# A nanobody on a LuxR-type domain, side chain by side chain

## The surface under the binder

The target is the HTH luxR-type domain-containing protein from *Ralstonia*; domains of this family typically bind DNA. The binder is a nanobody, and both chains are numbered sequentially. Structures and outcomes alike are computed, not measured: a model predicts each interface and scores how binding should change.

Target: MLAERSPLAQLQERLAPHESRVLHLLLTEAAEKQIAEQLGLAISTTHSYITNVYRKFGVRGRAGLMSLWLKEMQNR

Starting design: QVQLVETGGGLVQPGGSLRLSCTASGFTVSKYIMTWYRQAPGKQRELVAVIFSYGDPTNYTDSVRGRFTISRDNTKNMVYLQMNSLKPEDTAVYYCNVAFGESWGQGTQVTVSS

In silico complex, binder last:
């Protein structure tokens, strides 16, 4: 019952495609401007997607997101 | 009901190759970050490889980079781990999962013996 019990796993079905791409790039330590360039988006649009990713994951910023990811890598 | 079944493990000599398969049912793998983990006896389960949704970027733990390749076939709802240049240190039970998933399958045993 993987996705049914884990809120973080289940939220992945609700990420928009560009939010999923932003999530990947945030985890590679790319700067916000680099993310915008790689996705072909305006910086303000990119910022909105980044903010939505943080909100959906319940974190305040990249440090919080990286903390969740590091726990996934180490505490599985 | 969500289910992940790992297959393709076995006994190989050092330097050999294996391809592991992960068959998913009850969800669409292309929407998820899919992962391979491994657990050697007496050790914690560790991440081996990840494949991100949309665009399929991949990443690997340092000890397997250049030797292992994660991939997926969205039409068959499957994830693969191609393991080349296998070393005794790769001996473990291998598991696939969705990122942040809390339930684990039985895994598939890979044994690399000299």
């Amino acid at each position: 019952m993987l996705a049914e019990r884990s809120p973080l796993a289940q939220l992945q079905e609700r990420l928009a495609p560009h939010e999923s791409r932003v999530l990947h790039l945030l985890l590679t330590e790319a700067a916000e401007k680099q993310i915008a360039e790689q996705l072909g988006l305006a910086i303000s649009t990119t910022h909105s997607y980044i903010t939505n990713v943080y909100r959906k994951f319940g974190v305040r910023g990249r440090a919080g997101l990286m903390s969740l990811w590091l726990k996934e890598m180490q505490n599985r | 009901q969500v289910q992940l079944v790992e297959t393709g493990g076995g006994l190989v000599q050092p330097g050999g190759s294996l391809r592991l398969s992960c068959t998913a049912s009850g969800f669409t793998v292309s929407k998820y970050i899919m992962t391979w983990y491994r657990q050697a006896p007496g050790k914690q389960r560790e991440l081996v490889a990840v494949i991100f949704s949309y665009g399929d970027p991949t990443n690997y733990t340092d000890s397997v980079r250049g030797r292992f390749t994660i991939s997926r076939d969205n039409t068959k709802n499957m994830v693969y781990l191609q393991m080349n240049s296998l070393k005794p240190e790769d001996t473990a039970v291998y598991y696939c999962n969705v990122a942040f998933g809390e339930s684990w399958g039985q895994g598939t045993q890979v044994t690399v013996s000299s």

The nanobody covers a greasy patch on the target's helices, built from Leu8, Ala9, Leu27, Phe57, Leu68 and Trp69. Polar and charged residues surround it, including Glu4, Arg5, Glu13, Arg21, Glu72 and Arg76. In the starting model, the binder's CDR3 lays Phe100 across the patch. Phe52 of CDR2 packs against the target's His24, Leu27 and Trp69, while Tyr32 of CDR1 meets Gln12 and Glu13.

## CDR3 on the greasy patch

Q: How would you describe the impact of F100W on binding?

A: Negative, most likely, and by a large margin; the parent sequence keeps Phe100. That phenylalanine packs on target residues Leu8, Ala9, Phe57, Leu68, Trp69 and Glu72, and its backbone hydrogen-bonds to Ser6 and Glu72. With Trp100 the model finds no placement it trusts. Perhaps the bulkier ring does not fit this version of the binder.

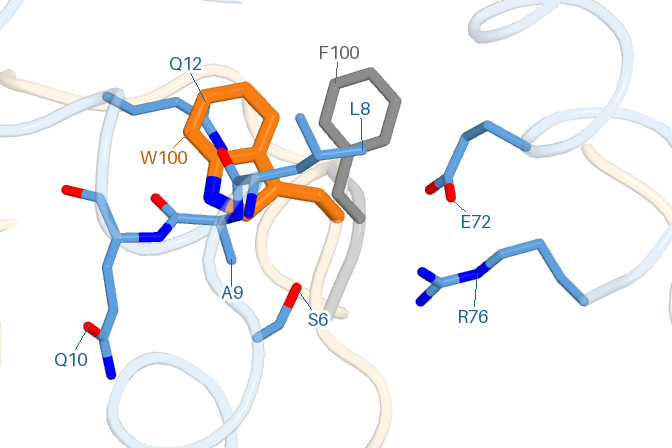
F100W laid onto the parent's pose, with the old side chain in gray, the new one in orange and target residues such as Leu8, Gln12 and Glu72 in blue. These views use one predicted model apiece and draw its polar contacts as dashes; the text counts only contacts that most of the models share.

Q: True or false: F27Y together with F100W would cost the binder some of its binding to the target.

A: False; a large gain is predicted, and both replacements enter the parent sequence. Trp100 keeps the contacts of Phe100, adds Gln12, and its side chain hydrogen-bonds to the backbone of Leu68. In CDR1, Tyr27 packs on the target's Arg5, which Phe27 did not reach. The binder's Val2 also gains contacts with Ala3 and Arg5. Since Trp100 alone fails, Tyr27 seems to help it settle, though F27Y is not tested by itself.

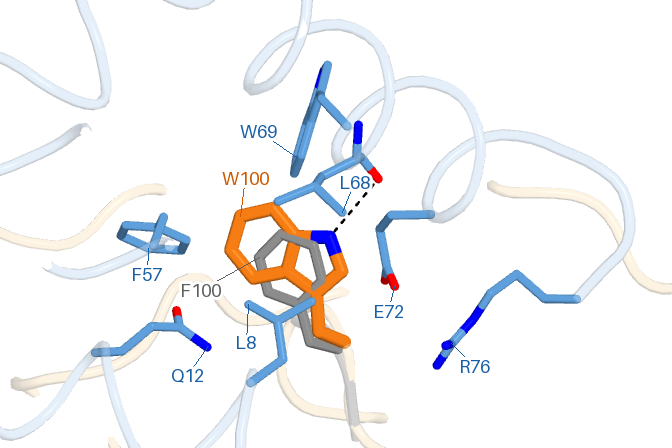
F100W in the double mutant, among target residues Leu8, Phe57, Leu68, Trp69 and Glu72.

## The tip of CDR2 and the edge of CDR3

Q: Is the interaction with the target likely to be reinforced by G55D?

A: Yes, likely reinforced, by a clear step, and Asp55 joins the parent sequence. Gly55 has no side chain to offer and makes no lasting contact. Asp55 packs on the target's Arg21 and forms a salt bridge with it. Opposite charges meeting at the rim are the likely reason, even though the binder's Leu47 loses its contact with Met73.

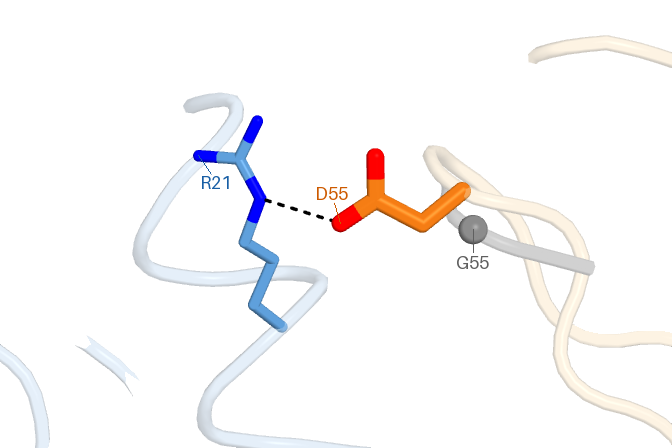
G55D beside the target's Arg21.

Q: Does the pair S53P and E102N make this binder a better binder?

A: Yes, it does, by prediction, and clearly; both replacements are carried forward. Pro53 rests against the target's Ser20, which Ser53 only grazed. Asn102 stays on Ser6, as Glu102 did, but without the negative charge. The framework residues Arg45 and Leu47 now pack on Arg76 and Met73. These are modest changes, and the pair cannot show which replacement matters more.

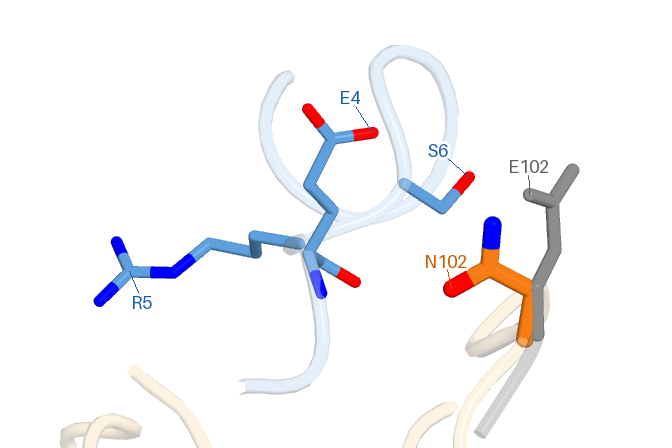
E102N near target residues Glu4, Arg5 and Ser6.

## CDR1 and the middle of CDR2

Q: Suppose someone swapped in I33V and F52I. Would that be an upgrade for binding?

A: No, a downgrade, with a large predicted loss, so the parent sequence stands. Val33 keeps what Ile33 had: a backbone hydrogen bond to Gln12 and packing on Trp69. Ile52 holds on to His24 but loses Leu27 and Trp69, and Asp55 no longer packs on Arg21. Losing the aromatic ring at 52 is the likelier cause, though the two changes are not separated.

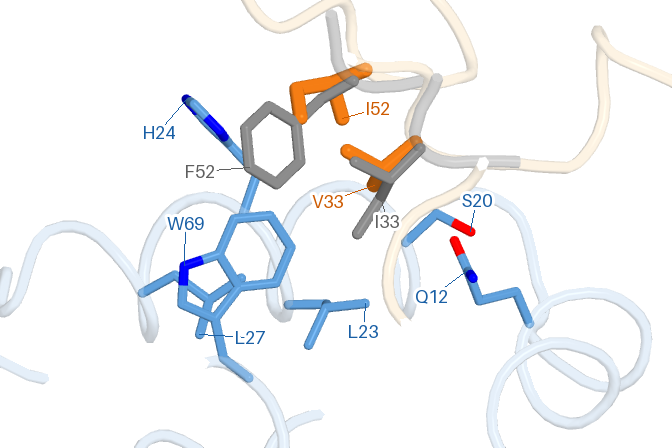
I33V and F52I near target residues Gln12, His24, Leu27 and Trp69.

Q: How would you describe the impact of Y32F plus S103R on binding?

A: Negligible, most likely; the parent sequence stays as it is. Phe32 still packs on the target's Gln12 and Glu13 but gives up the hydrogen bond to Glu13. Arg103 packs on Ala3, which Ser103 scarcely met. A few contacts vanish elsewhere, including that of Trp100 with Ala9. The ring at 32 may count for more than its hydroxyl, unless Arg103 is hiding a cost.

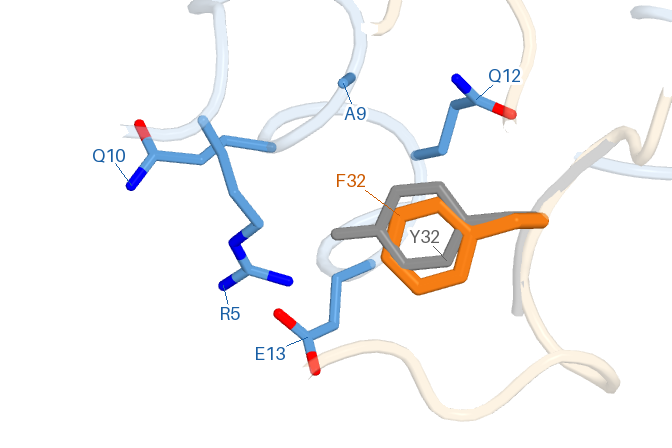
Y32F near target residues Ala9, Gln12 and Glu13.

Q: True or false: I33L with F52H would cost the binder some of its binding to the target.

A: True, binding is predicted to be lost, and heavily; neither replacement is kept. The parent's Ile33 and Phe52 both pack on Trp69, and Phe52 also covers His24 and Leu27. In this mutant neither new side chain has a trustworthy position. Histidine is more polar than phenylalanine, which may suit this greasy spot poorly, but Leu33 could share the blame.

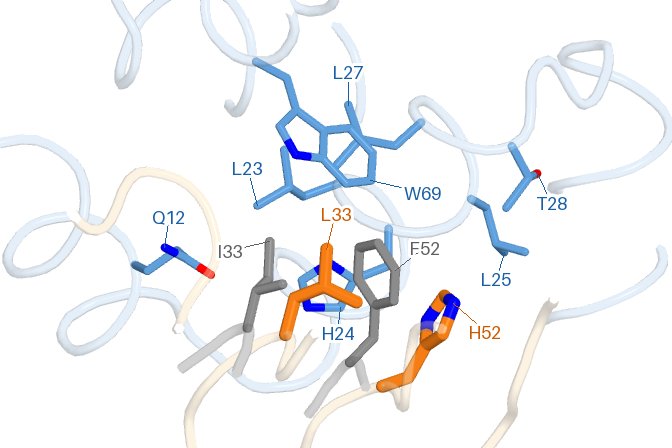
I33L and F52H near target residues Gln12, His24, Leu27 and Trp69.

## CDR2's outer edge and the base of CDR3

Q: Is the interaction with the target likely to be reinforced by Y54V?

A: No, likely left as is, and the parent sequence retains Tyr54. The tyrosine packs on target residues Pro17, Ser20 and Arg21. Val54 is smaller and drops Ser20 but keeps the other two. A compact greasy side chain apparently covers enough of this edge.

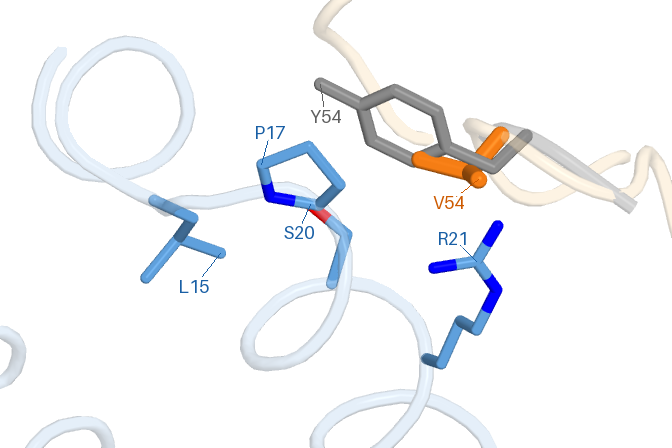
Y54V against target residues Pro17, Ser20 and Arg21.

Q: Does P53L combined with A99Y make this binder a better binder?

A: No, a much worse one, according to the model, and the parent sequence is unchanged. Pro53 had packed on Ser20, and Ala99 had given a backbone hydrogen bond to Gln12. The mutant yields no reliable arrangement for either position. Tyrosine is far larger than alanine, so crowding at 99 is plausible, but the pair leaves the cause open.

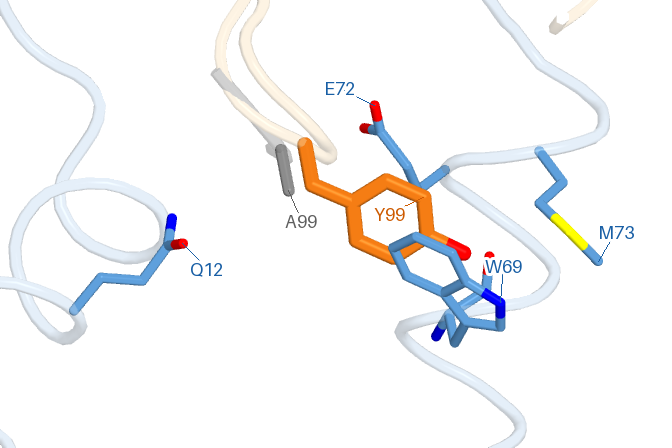
A99Y laid onto the parent's pose, near target residues Gln12, Trp69, Glu72 and Met73.

Q: Suppose someone swapped in A99K and G101Y. Would that be an upgrade for binding?

A: No, a downgrade is predicted, a clear one though not among the steepest, and the parent sequence holds. Lys99 looks good on paper: it keeps the backbone hydrogen bond to Gln12, packs on Trp69 and forms a salt bridge with the target's Glu72. Tyr101 reaches Glu4 and Arg5, but the backbone hydrogen bond from Gly101 to Arg76 is gone. The new contacts evidently do not make up for what is lost.

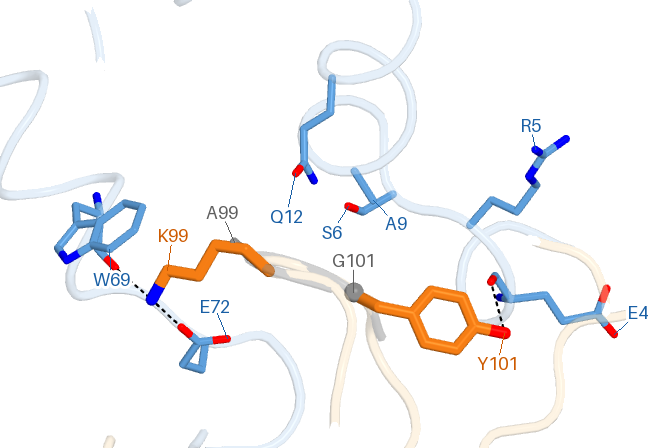
A99K and G101Y near target residues Glu4, Arg5, Trp69 and Glu72.

## CDR2 from His24 to Pro17

Q: How would you describe the impact of P57T on binding?

A: Negative, most likely, and strongly so; Pro57 stays in the parent sequence. Thr57 still packs on the target's His24, just as proline did. The one listed loss is elsewhere, where Asp55 stops packing on Arg21. These contacts do not account for so large a drop.

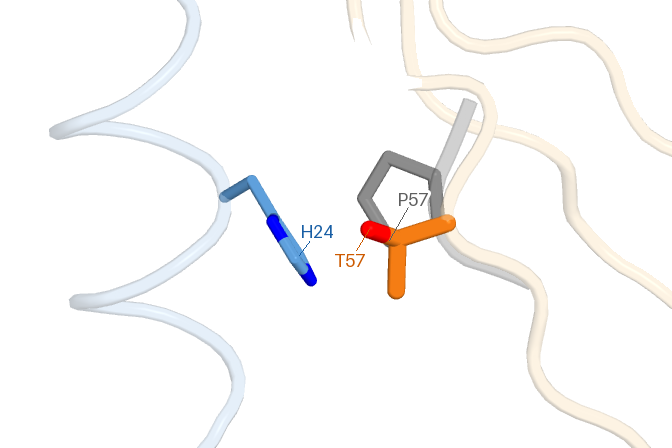
P57T beside the target's His24.

Q: True or false: Y54S would cost the binder some of its binding to the target.

A: True, a large loss is predicted, and the replacement is dropped. Ser54 touches only Arg21, leaving Pro17 and Ser20 uncovered. Val54 also gave up Ser20 but held Pro17, at almost no predicted cost. Serine is probably too small and too polar to cover that proline.

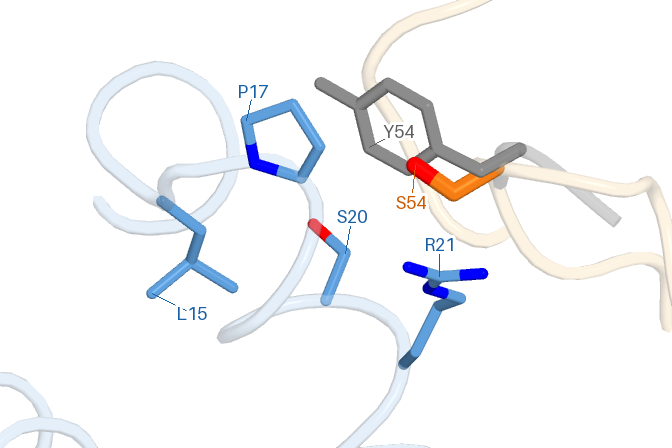
Y54S near target residues Pro17, Ser20 and Arg21.

Q: Is the interaction with the target likely to be reinforced by K31Q and Y54Q?

A: No, likely undermined, and badly; the parent sequence keeps both residues. Lys31 packs on the target's Glu13, its opposite in charge, and glutamine has no charge to offer there. Gln54 also replaces an aromatic ring with a polar chain. The model cannot place either one with confidence, so their shares stay unknown.

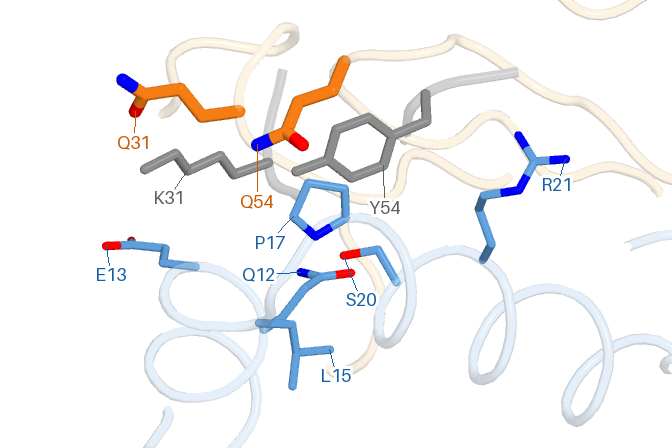
K31Q and Y54Q near target residues Glu13, Pro17, Ser20 and Arg21.

## The rings of CDR1 and CDR2

Q: Does Y32W with F52V make this binder a better binder?

A: No, a far worse one by prediction, and the parent sequence carries on. Tyr32 had packed on Gln12 and Glu13, with a hydrogen bond to Glu13, and Phe52 had covered His24, Leu27 and Trp69. No dependable pose replaces them. Valine lacks the ring of phenylalanine, a likely weakness, but Trp32 may contribute too.

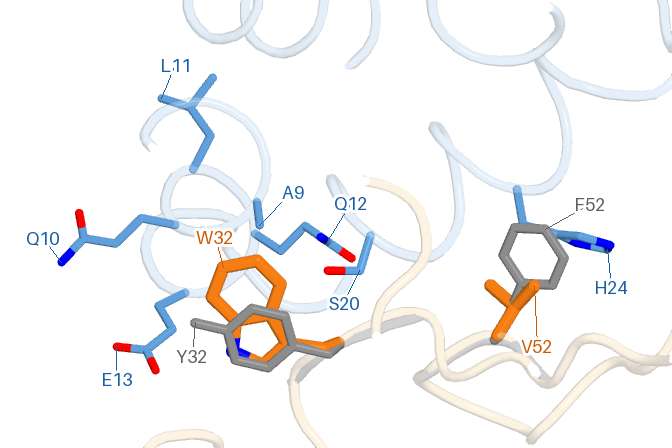
Y32W and F52V laid onto the parent's pose, near target residues Gln12, Glu13 and His24.

Q: Suppose someone swapped in F52Y and S103R. Would that be an upgrade for binding?

A: No, a steep downgrade is expected, and neither replacement is adopted. Tyr52 loses His24 and only skims Leu27 and Trp69. Asp55 no longer packs on Arg21, and Gly101 loses its backbone hydrogen bond to Arg76. S103R sat in a nearly neutral mutant earlier, so suspicion falls on Tyr52, whose added hydroxyl may be unwelcome against a greasy surface.

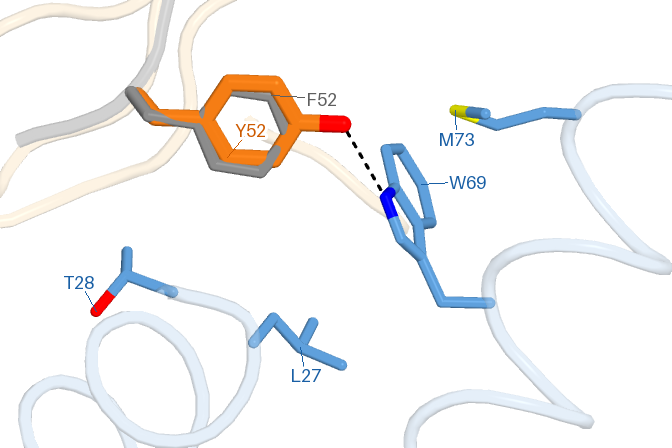
F52Y near target residues Leu27, Trp69 and Met73, with the old binder laid onto the new pose.

## The centre of CDR3 and the rim of CDR1

Q: How would you describe the impact of W100E on binding?

A: Negative, most likely, and severe; Trp100 remains in the parent sequence. The tryptophan spans Leu8, Ala9, Phe57, Leu68 and Trp69 on the target. Glu100 has no confident position there. A charged side chain is a poor match for such a greasy patch, and the target's Glu72 nearby is negative as well.

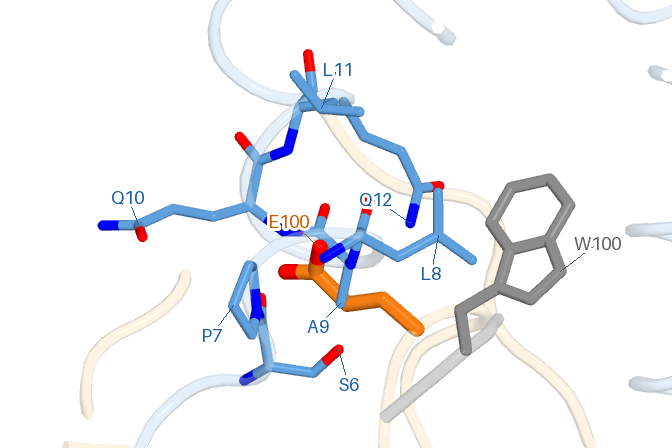
W100E laid onto the parent's pose, near target residues Ser6, Leu8, Ala9 and Gln12.

Q: True or false: Y54R together with W100Y would cost the binder some of its binding to the target.

A: True, binding is predicted to be lost, by a wide margin, and the parent sequence is kept. Arg54 would put a positive charge near the target's Arg21, and Tyr100 is smaller and more polar than tryptophan. Either could do harm. The model settles on no pose, so the damage cannot be divided.

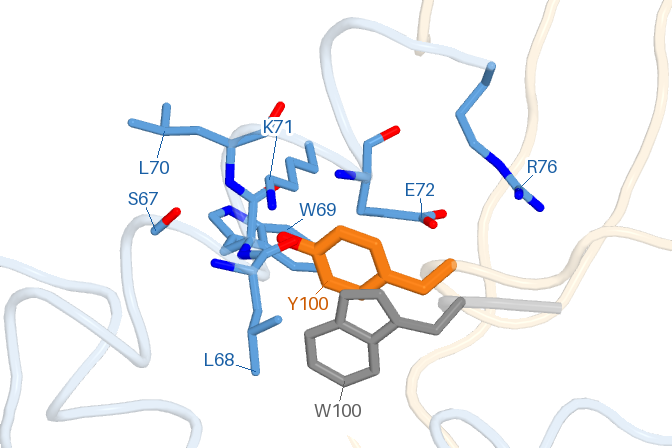
W100Y laid onto the parent's pose, near target residues Leu68, Trp69, Glu72 and Arg76.

Q: Is the interaction with the target likely to be reinforced by Y32N?

A: No, likely undermined, clearly if not drastically, and Tyr32 stays. Asn32 still packs on Gln12 and Glu13 and hydrogen-bonds to both, one more partner than tyrosine had. Yet Trp100 loses its contact with Ala9. Losing the aromatic ring probably costs more than the extra hydrogen bond returns.

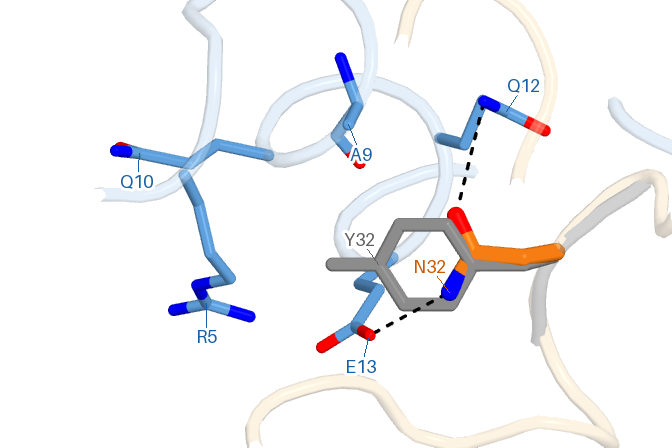
Y32N near target residues Ala9, Gln12 and Glu13.

## The whole complex

The best design overall is the parent sequence as it now stands, with F27Y, S53P, G55D, F100W and E102N. Its predicted binding is far better than that of the starting design.

Final design: QVQLVETGGGLVQPGGSLRLSCTASGYTVSKYIMTWYRQAPGKQRELVAVIFPYDDPTNYTDSVRGRFTISRDNTKNMVYLQMNSLKPEDTAVYYCNVAWGNSWGQGTQVTVSS

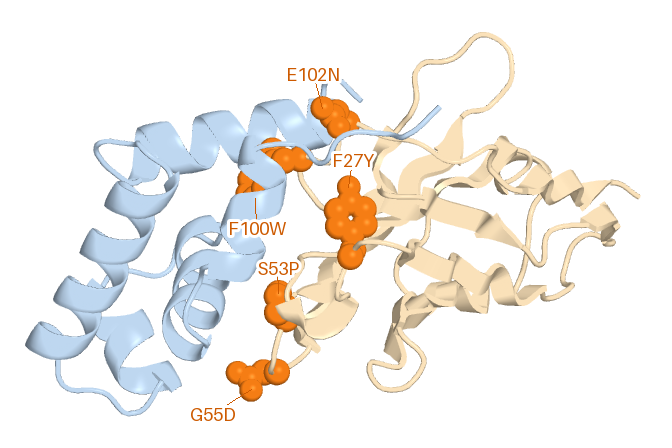
The whole final complex, target in pale blue and binder in pale orange, with the side chains that differ from the start as orange spheres.

## What this target wants from a binder

The predictions favor a large aromatic side chain at position 100, spread over Leu8, Phe57, Leu68 and Trp69. Tryptophan does best there, but only alongside Tyr27; glutamate fails, and tyrosine fails in a pair. Position 52 favors phenylalanine: isoleucine, histidine, valine and tyrosine all come with large predicted losses, though always beside a second change. Ile33 is best left alone, on thinner evidence.

At the rim, an acid at 55 pairs well with Arg21. Position 54 needs enough greasy surface to cover Pro17, so tyrosine or valine serves and serine does not. Pro57 should stay, for reasons the contacts do not reveal. At 32 an aromatic ring is favored over asparagine, with tyrosine the safest choice, since tryptophan appears only in a failed pair.

Pro53 and Asn102 help as a pair. Ala99 and Gly101 are better kept small, as far as paired changes can tell. The broad caution is against putting polar or charged groups on the greasy patch, and against assuming that new contacts always bring a gain in predicted binding.